Nanobody design against a Shewanella indica Hpt domain-containing protein

The target is the Hpt domain-containing protein of Shewanella indica, possibly a single domain of it: MREQLLHELLNANEADLISLKSALKDGDEDKTKSIAHKIKGAAKIISATSIVKHCEQLEQAETLEEASVYLVTLSNSLEHLAGDIRSYLSSKKKEQMDFAI

The starting nanobody, numbered sequentially along its chain: QVQLQESGGGLVQAGSSLRLACAATGSSLSSYSVGWYRQAPGKQRGMVAIIIKDGITGYADSVKGRFTISRDNAKNTVYLQMNSLKPEDTATYYCHAVDSGGRRSYSGSYHYWGQGTQVTVSS

The two are predicted to dock like this:
Amino acid sequence: MREQLLHELLNANEADLISLKSALKDGDEDKTKSIAHKIKGAAKIISATSIVKHCEQLEQAETLEEASVYLVTLSNSLEHLAGDIRSYLSSKKKEQMDFAI
Amino acid sequence: QVQLQESGGGLVQAGSSLRLACAATGSSLSSYSVGWYRQAPGKQRGMVAIIIKDGITGYADSVKGRFTISRDNAKNTVYLQMNSLKPEDTATYYCHAVDSGGRRSYSGSYHYWGQGTQVTVSS
């Protein structure tokens, strides 16, 4: 259902962000860009245009220093999205328990 | 090729402000990623702030909200405005510039360092 898909997205984004930070710490350009591409694909499905933009910046980065800055902006956007998703899921759980809405 | 010269360091009391400048010669900084790094005695050199060529900035958590990096392309200079200085900000501050060299590869970048300017914050 929609709630299960959102839980799966939260988990995938969290795992991907950890992998992305590790790849960049290692200076692994191919892996960094591959993970950014994966996150972008999922973000397009849910129309998260800010995340798509940050992933594209990371894919186009020419230096490790540029990639490091774009990783921070992408990380912040993903954490914001995670907060929004958790708030939505929490409100849906409360709505189900109340029934009275 | 670019040559970098830092200035603006000094001895100040805690709570004071300083502005560091990194003036470049030999090449325009407009296409470079430029950062400030610092090193205290017995510590490793660590990133403080960076500004990349599209103007997006990054900061170390320890300076976020207190320090601001900026670029003036007309003067070919990058600044670090340091507010609310603390004794733990005491370090040699280095300017760092990175040029992709047209290779569009992390390993193909050219790196340039200034000689450093001392910042000492007394309590």

All structures and binding outcomes here are computed predictions, not measurements.

What does Tyr106Met do in the binder's CDR3 loop?

Prediction: The modelled interaction gets much weaker. Tyrosine rests against the target's Glu29, Lys33, Thr63, Leu64 and Ala67, with a backbone hydrogen bond to Glu29. Methionine yields no reliable placement, suggesting that a flexible chain cannot replace the ring.

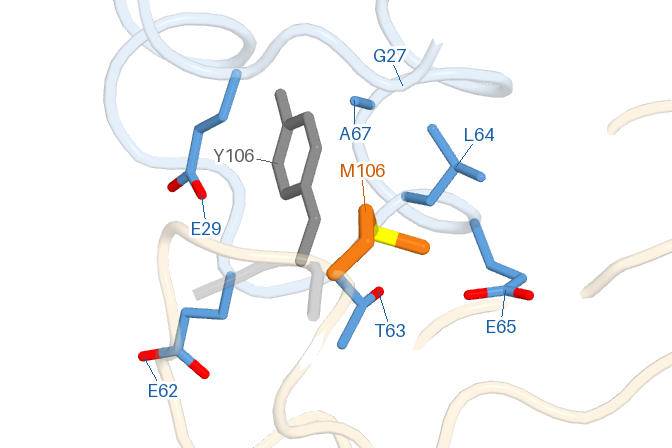
Tyr106Met, overlaid on the earlier pose near target Glu29, Thr63 and Leu64, with the old side chain gray, the new orange and target residues blue. Here and below, any dashes link polar atoms that lie close in one sampled model; the text counts only contacts that most of the models share.

What about Ile52Leu in CDR2 together with Tyr106Trp?

Prediction: The modelled interaction gets stronger, and this design becomes the baseline. Leucine keeps isoleucine's contacts with target Glu66, Val69 and Tyr70. Tryptophan retains tyrosine's partners, adds target Leu24, Gly27, Thr32 and Glu62, and hydrogen-bonds to the backbone of Ala61, while binder Ile56 loses its packing. The larger ring plausibly drives the gain, though neither swap is tested alone.

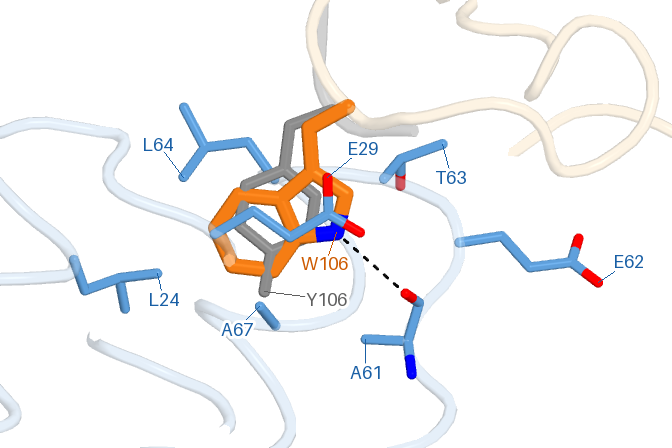
Tyr106Trp near target Leu24, Glu29 and Ala61.

How does the binder fare with Ile56Pro and Trp106Tyr?

Prediction: Modelled binding weakens. Tyrosine gives up the wider packing and the bond to target Ala61. Position 56 in CDR2 is marginal either way, but nearby binder Asp54 loses its hydrogen bond to target Tyr70, so both swaps may contribute.

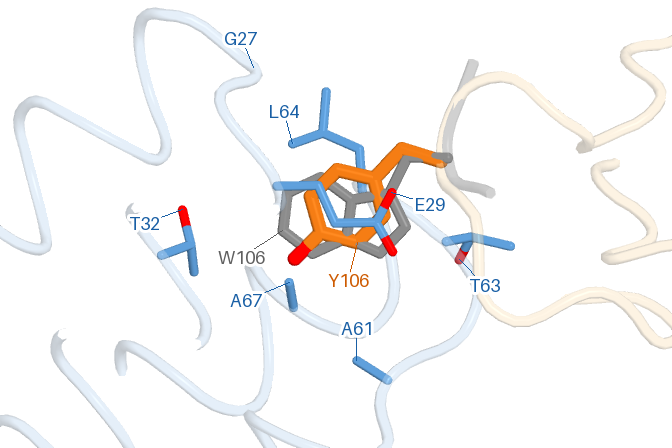
Trp106Tyr near target Glu29, Thr32 and Ala61.

What follows from Lys53Leu and Thr57Phe in CDR2?

Prediction: A much weaker modelled interaction, with no dependable pose. Lys53 forms a salt bridge with target Glu62, which leucine cannot do, while Thr57 only grazes target Val69. Lost charge, added bulk or both could be responsible.

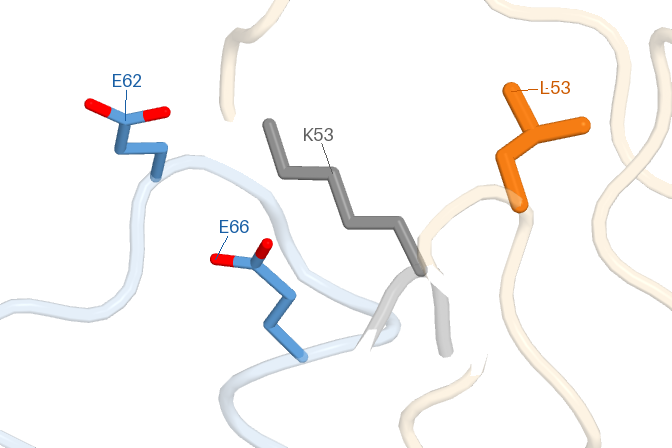
Lys53Leu beside target Glu62 and Glu66.

And if the binder takes Leu52Val with Trp106Tyr?

Prediction: The modelled interaction gets weaker. Valine still meets target Glu66, Val69 and Tyr70, but tyrosine again covers less than tryptophan and seems the likelier cause. Binder Ile56 gains packing on target Tyr70, and binder Arg104 bonds to the backbone of target Gln60, without making up the difference.

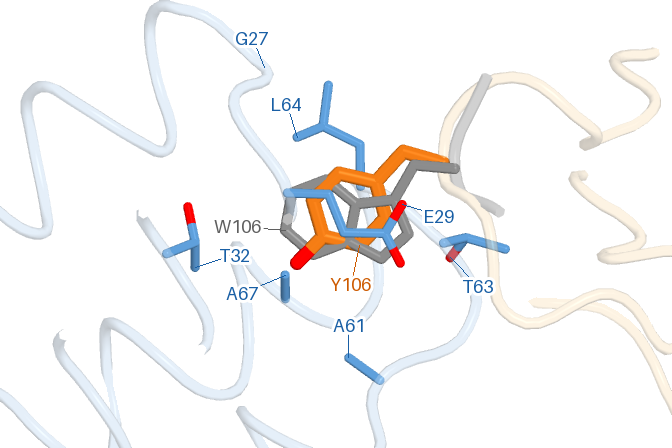
Trp106Tyr beside target Thr63, Leu64 and Ala67.

What does Leu52Phe do alone in CDR2?

Prediction: It greatly weakens modelled binding. Leucine lies against Glu66, Val69 and Tyr70 on a target helix, whereas the phenylalanine design cannot be placed with confidence. The rigid ring may be too big for this spot.

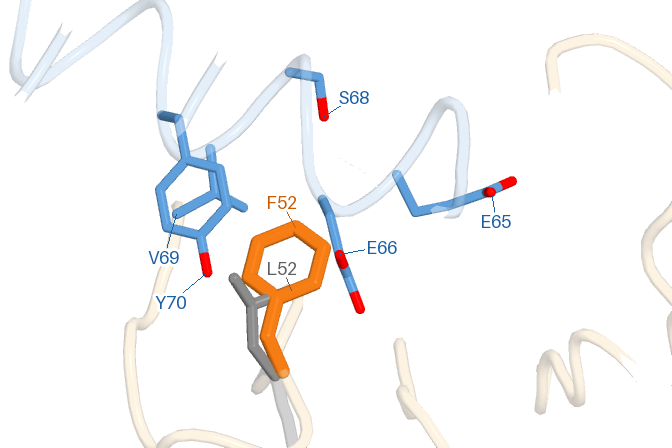
Leu52Phe, overlaid on the earlier pose near target Glu66, Val69 and Tyr70.

How do Ser100Asn and Ser109Asp play out in CDR3?

Prediction: The modelled interaction becomes far weaker, and the pose uncertain. Ser100 touches and hydrogen-bonds to target Glu62, while Ser109 skims Glu62 and Thr63. Asparagine may crowd the site, or aspartate may repel the glutamate.

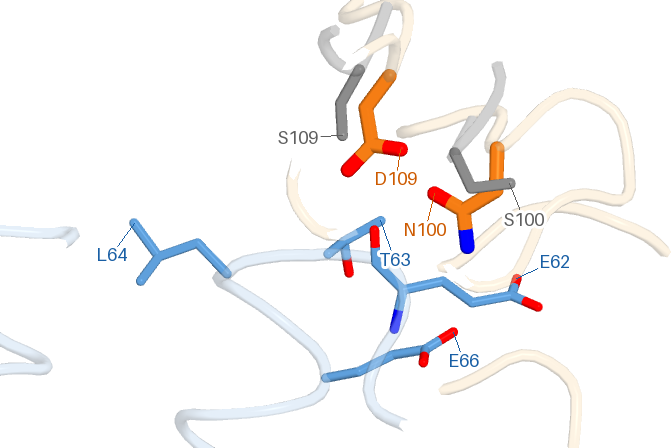
Ser100Asn and Ser109Asp, overlaid on the earlier pose near target Glu62 and Thr63.

What happens with Val98Thr in CDR3?

Prediction: Modelled binding gets weaker. Valine sits against target Thr63 and Glu65, and threonine keeps only Thr63. The two side chains are similar in size, so trading a methyl for a polar hydroxyl probably spoils the packing.

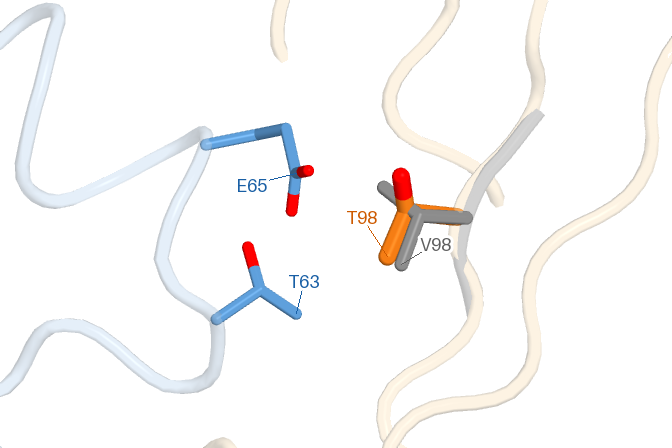
Val98Thr beside target Thr63 and Glu65.

What about Ser105Val, further along CDR3?

Prediction: The modelled interaction is about unchanged, and the baseline stays. Either side chain merely brushes target Glu29 and Glu62. Binder Arg104 gains packing on target Glu62, and binder Trp106 on target Asp28, to no evident benefit.

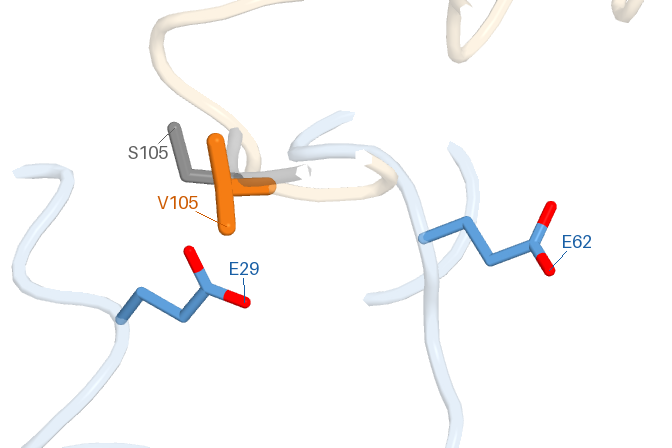
Ser105Val near target Glu29 and Glu62.

What if CDR3 carries Trp106Lys and His111Lys?

Prediction: Much weaker modelled binding results, with no trustworthy pose. His111 hardly reaches target Glu65, whereas Trp106 covers a broad patch. Losing the ring is the likelier cause, and adding positive charge near the target's glutamates does not rescue it.

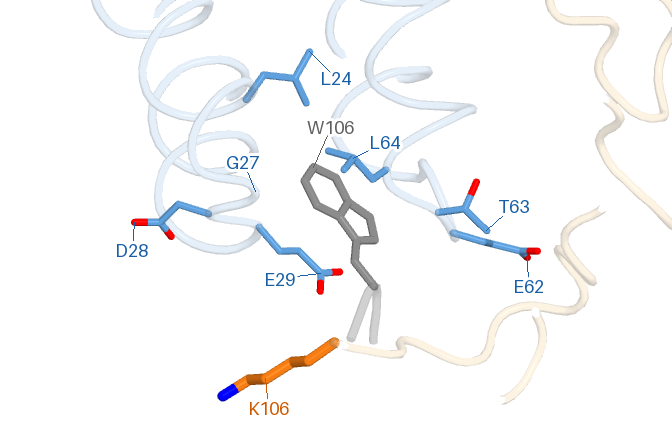
Trp106Lys, overlaid on the earlier pose near target Asp28, Glu29 and Glu62.

How does Ser105Gly fare in CDR3?

Prediction: The modelled interaction strengthens, making this the new baseline. Like serine, glycine scarcely meets the target. However, neighboring Trp106 gains another hydrogen bond to target Glu29, while binder Ser100 loses its bond to target Glu62. Glycine's backbone freedom may let the tryptophan settle better.

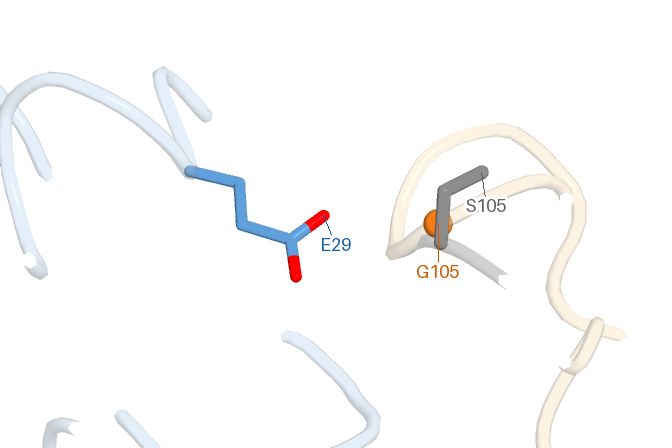
Ser105Gly near target Glu29.

What comes of Val98Leu in CDR3?

Prediction: The modelled interaction gets much weaker. Leucine touches target Thr63 and Glu65 just as valine does, but binder Trp106 loses its new bond to target Glu29. Extra bulk may shift the loop, though the contacts do not fully explain so large a drop.

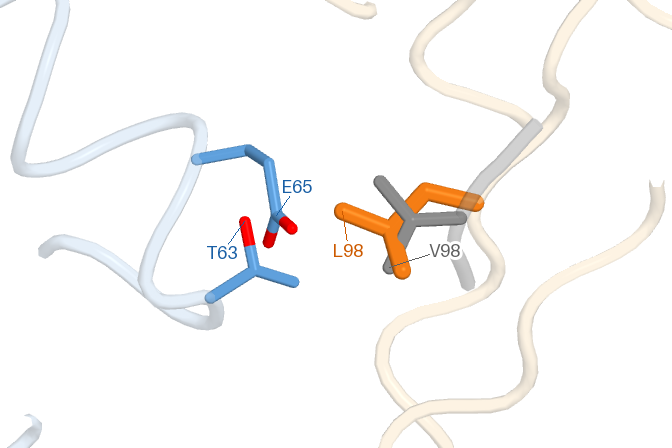
Val98Leu beside target Thr63 and Glu65.

What do His96Val and Gly105Ala do in CDR3?

Prediction: They weaken modelled binding. Valine loses histidine's packing on target Glu65, and binder Ile50 loses its own on target Val69, although binder His111 gains a hydrogen bond to Glu65. Alanine only grazes target Glu29 and Glu62 but may restrict the loop. The two effects cannot be separated.

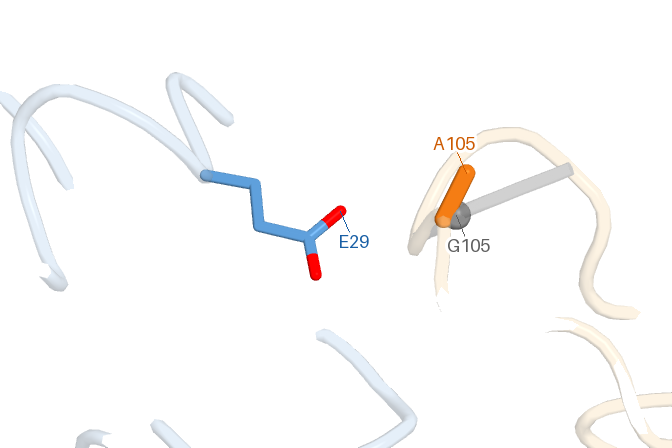
Gly105Ala near target Glu29.

And Lys53Gln with Asp54Lys in CDR2?

Prediction: The modelled interaction is weaker. Position 53 loses its salt bridge to target Glu62, and position 54 its hydrogen bond to target Tyr70. Binder Trp106 also drops its added bond to target Glu29. The original charge arrangement appears to suit this surface better.

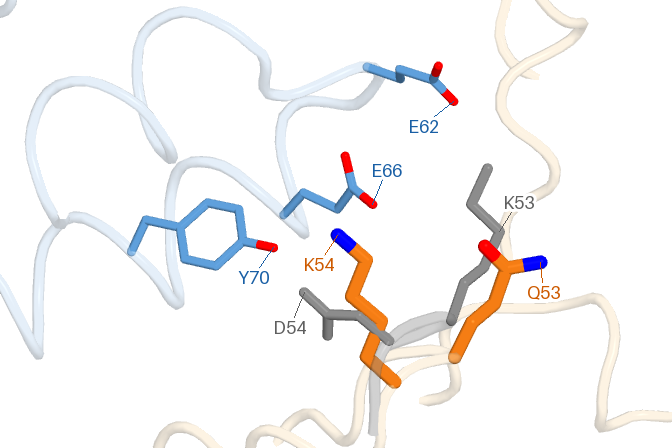
Lys53Gln and Asp54Lys near target Glu62, Glu66 and Tyr70.

What if Ser33Asp in CDR1 accompanies Trp106Glu?

Prediction: Modelled binding weakens sharply, and no clear pose emerges. Ser33 lies just within reach of target Glu66, and Trp106 contacts target Glu29 and Glu62. Besides removing the ring, the swaps put negative charge near glutamates, probably causing repulsion.

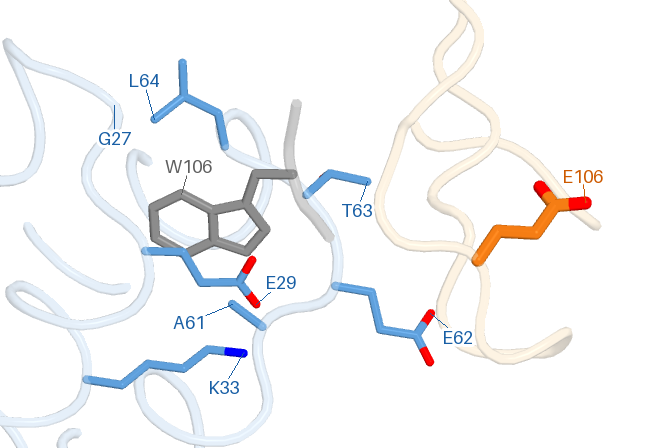
Trp106Glu, overlaid on the earlier pose near target Glu29, Lys33 and Glu62.

How does the binder respond to Ser33Arg and Ser100Gly?

Prediction: With a far weaker modelled interaction and no reliable placement. Arginine might pair with target Glu66 but could be too bulky for serine's place, and glycine removes a side chain where the binder meets target Glu62. Either swap could be at fault.

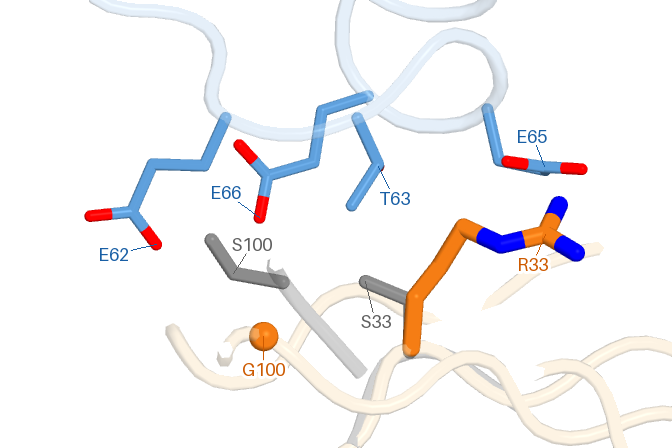
Ser33Arg and Ser100Gly, overlaid on the earlier pose near target Glu62 and Glu66.

What about Gly58Val in CDR2 with Trp106Ala?

Prediction: The modelled interaction gets much weaker, leaving the pose unresolved. Alanine cannot span the patch that tryptophan covers, which probably matters most. Gly58 only skims target Val69, though valine could crowd it.

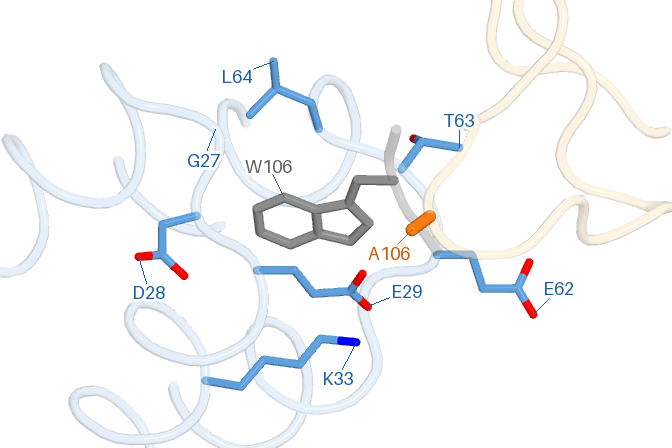
Trp106Ala, overlaid on the earlier pose near target Glu29, Thr63 and Leu64.

The best design carries Ile52Leu, Ser105Gly and Tyr106Trp. Its interface is confidently predicted, and its modelled interaction is much stronger than the starting nanobody's.

Its sequence: QVQLQESGGGLVQAGSSLRLACAATGSSLSSYSVGWYRQAPGKQRGMVAIILKDGITGYADSVKGRFTISRDNAKNTVYLQMNSLKPEDTATYYCHAVDSGGRRGWSGSYHYWGQGTQVTVSS

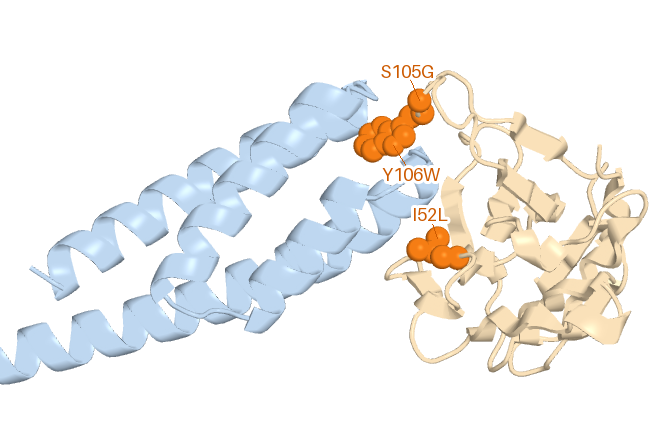
The final complex, with the target pale blue, the binder pale orange and the side chains that differ from the start as orange spheres.

What does this target want from a binder?

The predictions favor a large aromatic side chain at binder position 106, best of all tryptophan, spanning target Leu24, Glu29, Thr32, Lys33, Glu62, Thr63, Leu64 and Ala67 and hydrogen-bonding to Glu29 and Ala61. Glycine is preferred beside it at 105.

Along the target stretch from Glu62 to Tyr70, they favor moderately sized nonpolar side chains, as in binder Ile50, Leu52 and Val98. The best design also keeps His96 against target Glu65, a small Ser100 and a positive Lys53 at target Glu62, and Asp54 bonded to target Tyr70. Those polar positions are only changed in paired swaps, and Ile50 never, so their individual worth is less certain.

The predictions disfavor losing the ring at binder position 106, phenylalanine at 52, and a longer or more polar side chain at 98. More tentatively, they also disfavor new acidic residues facing the target's glutamates.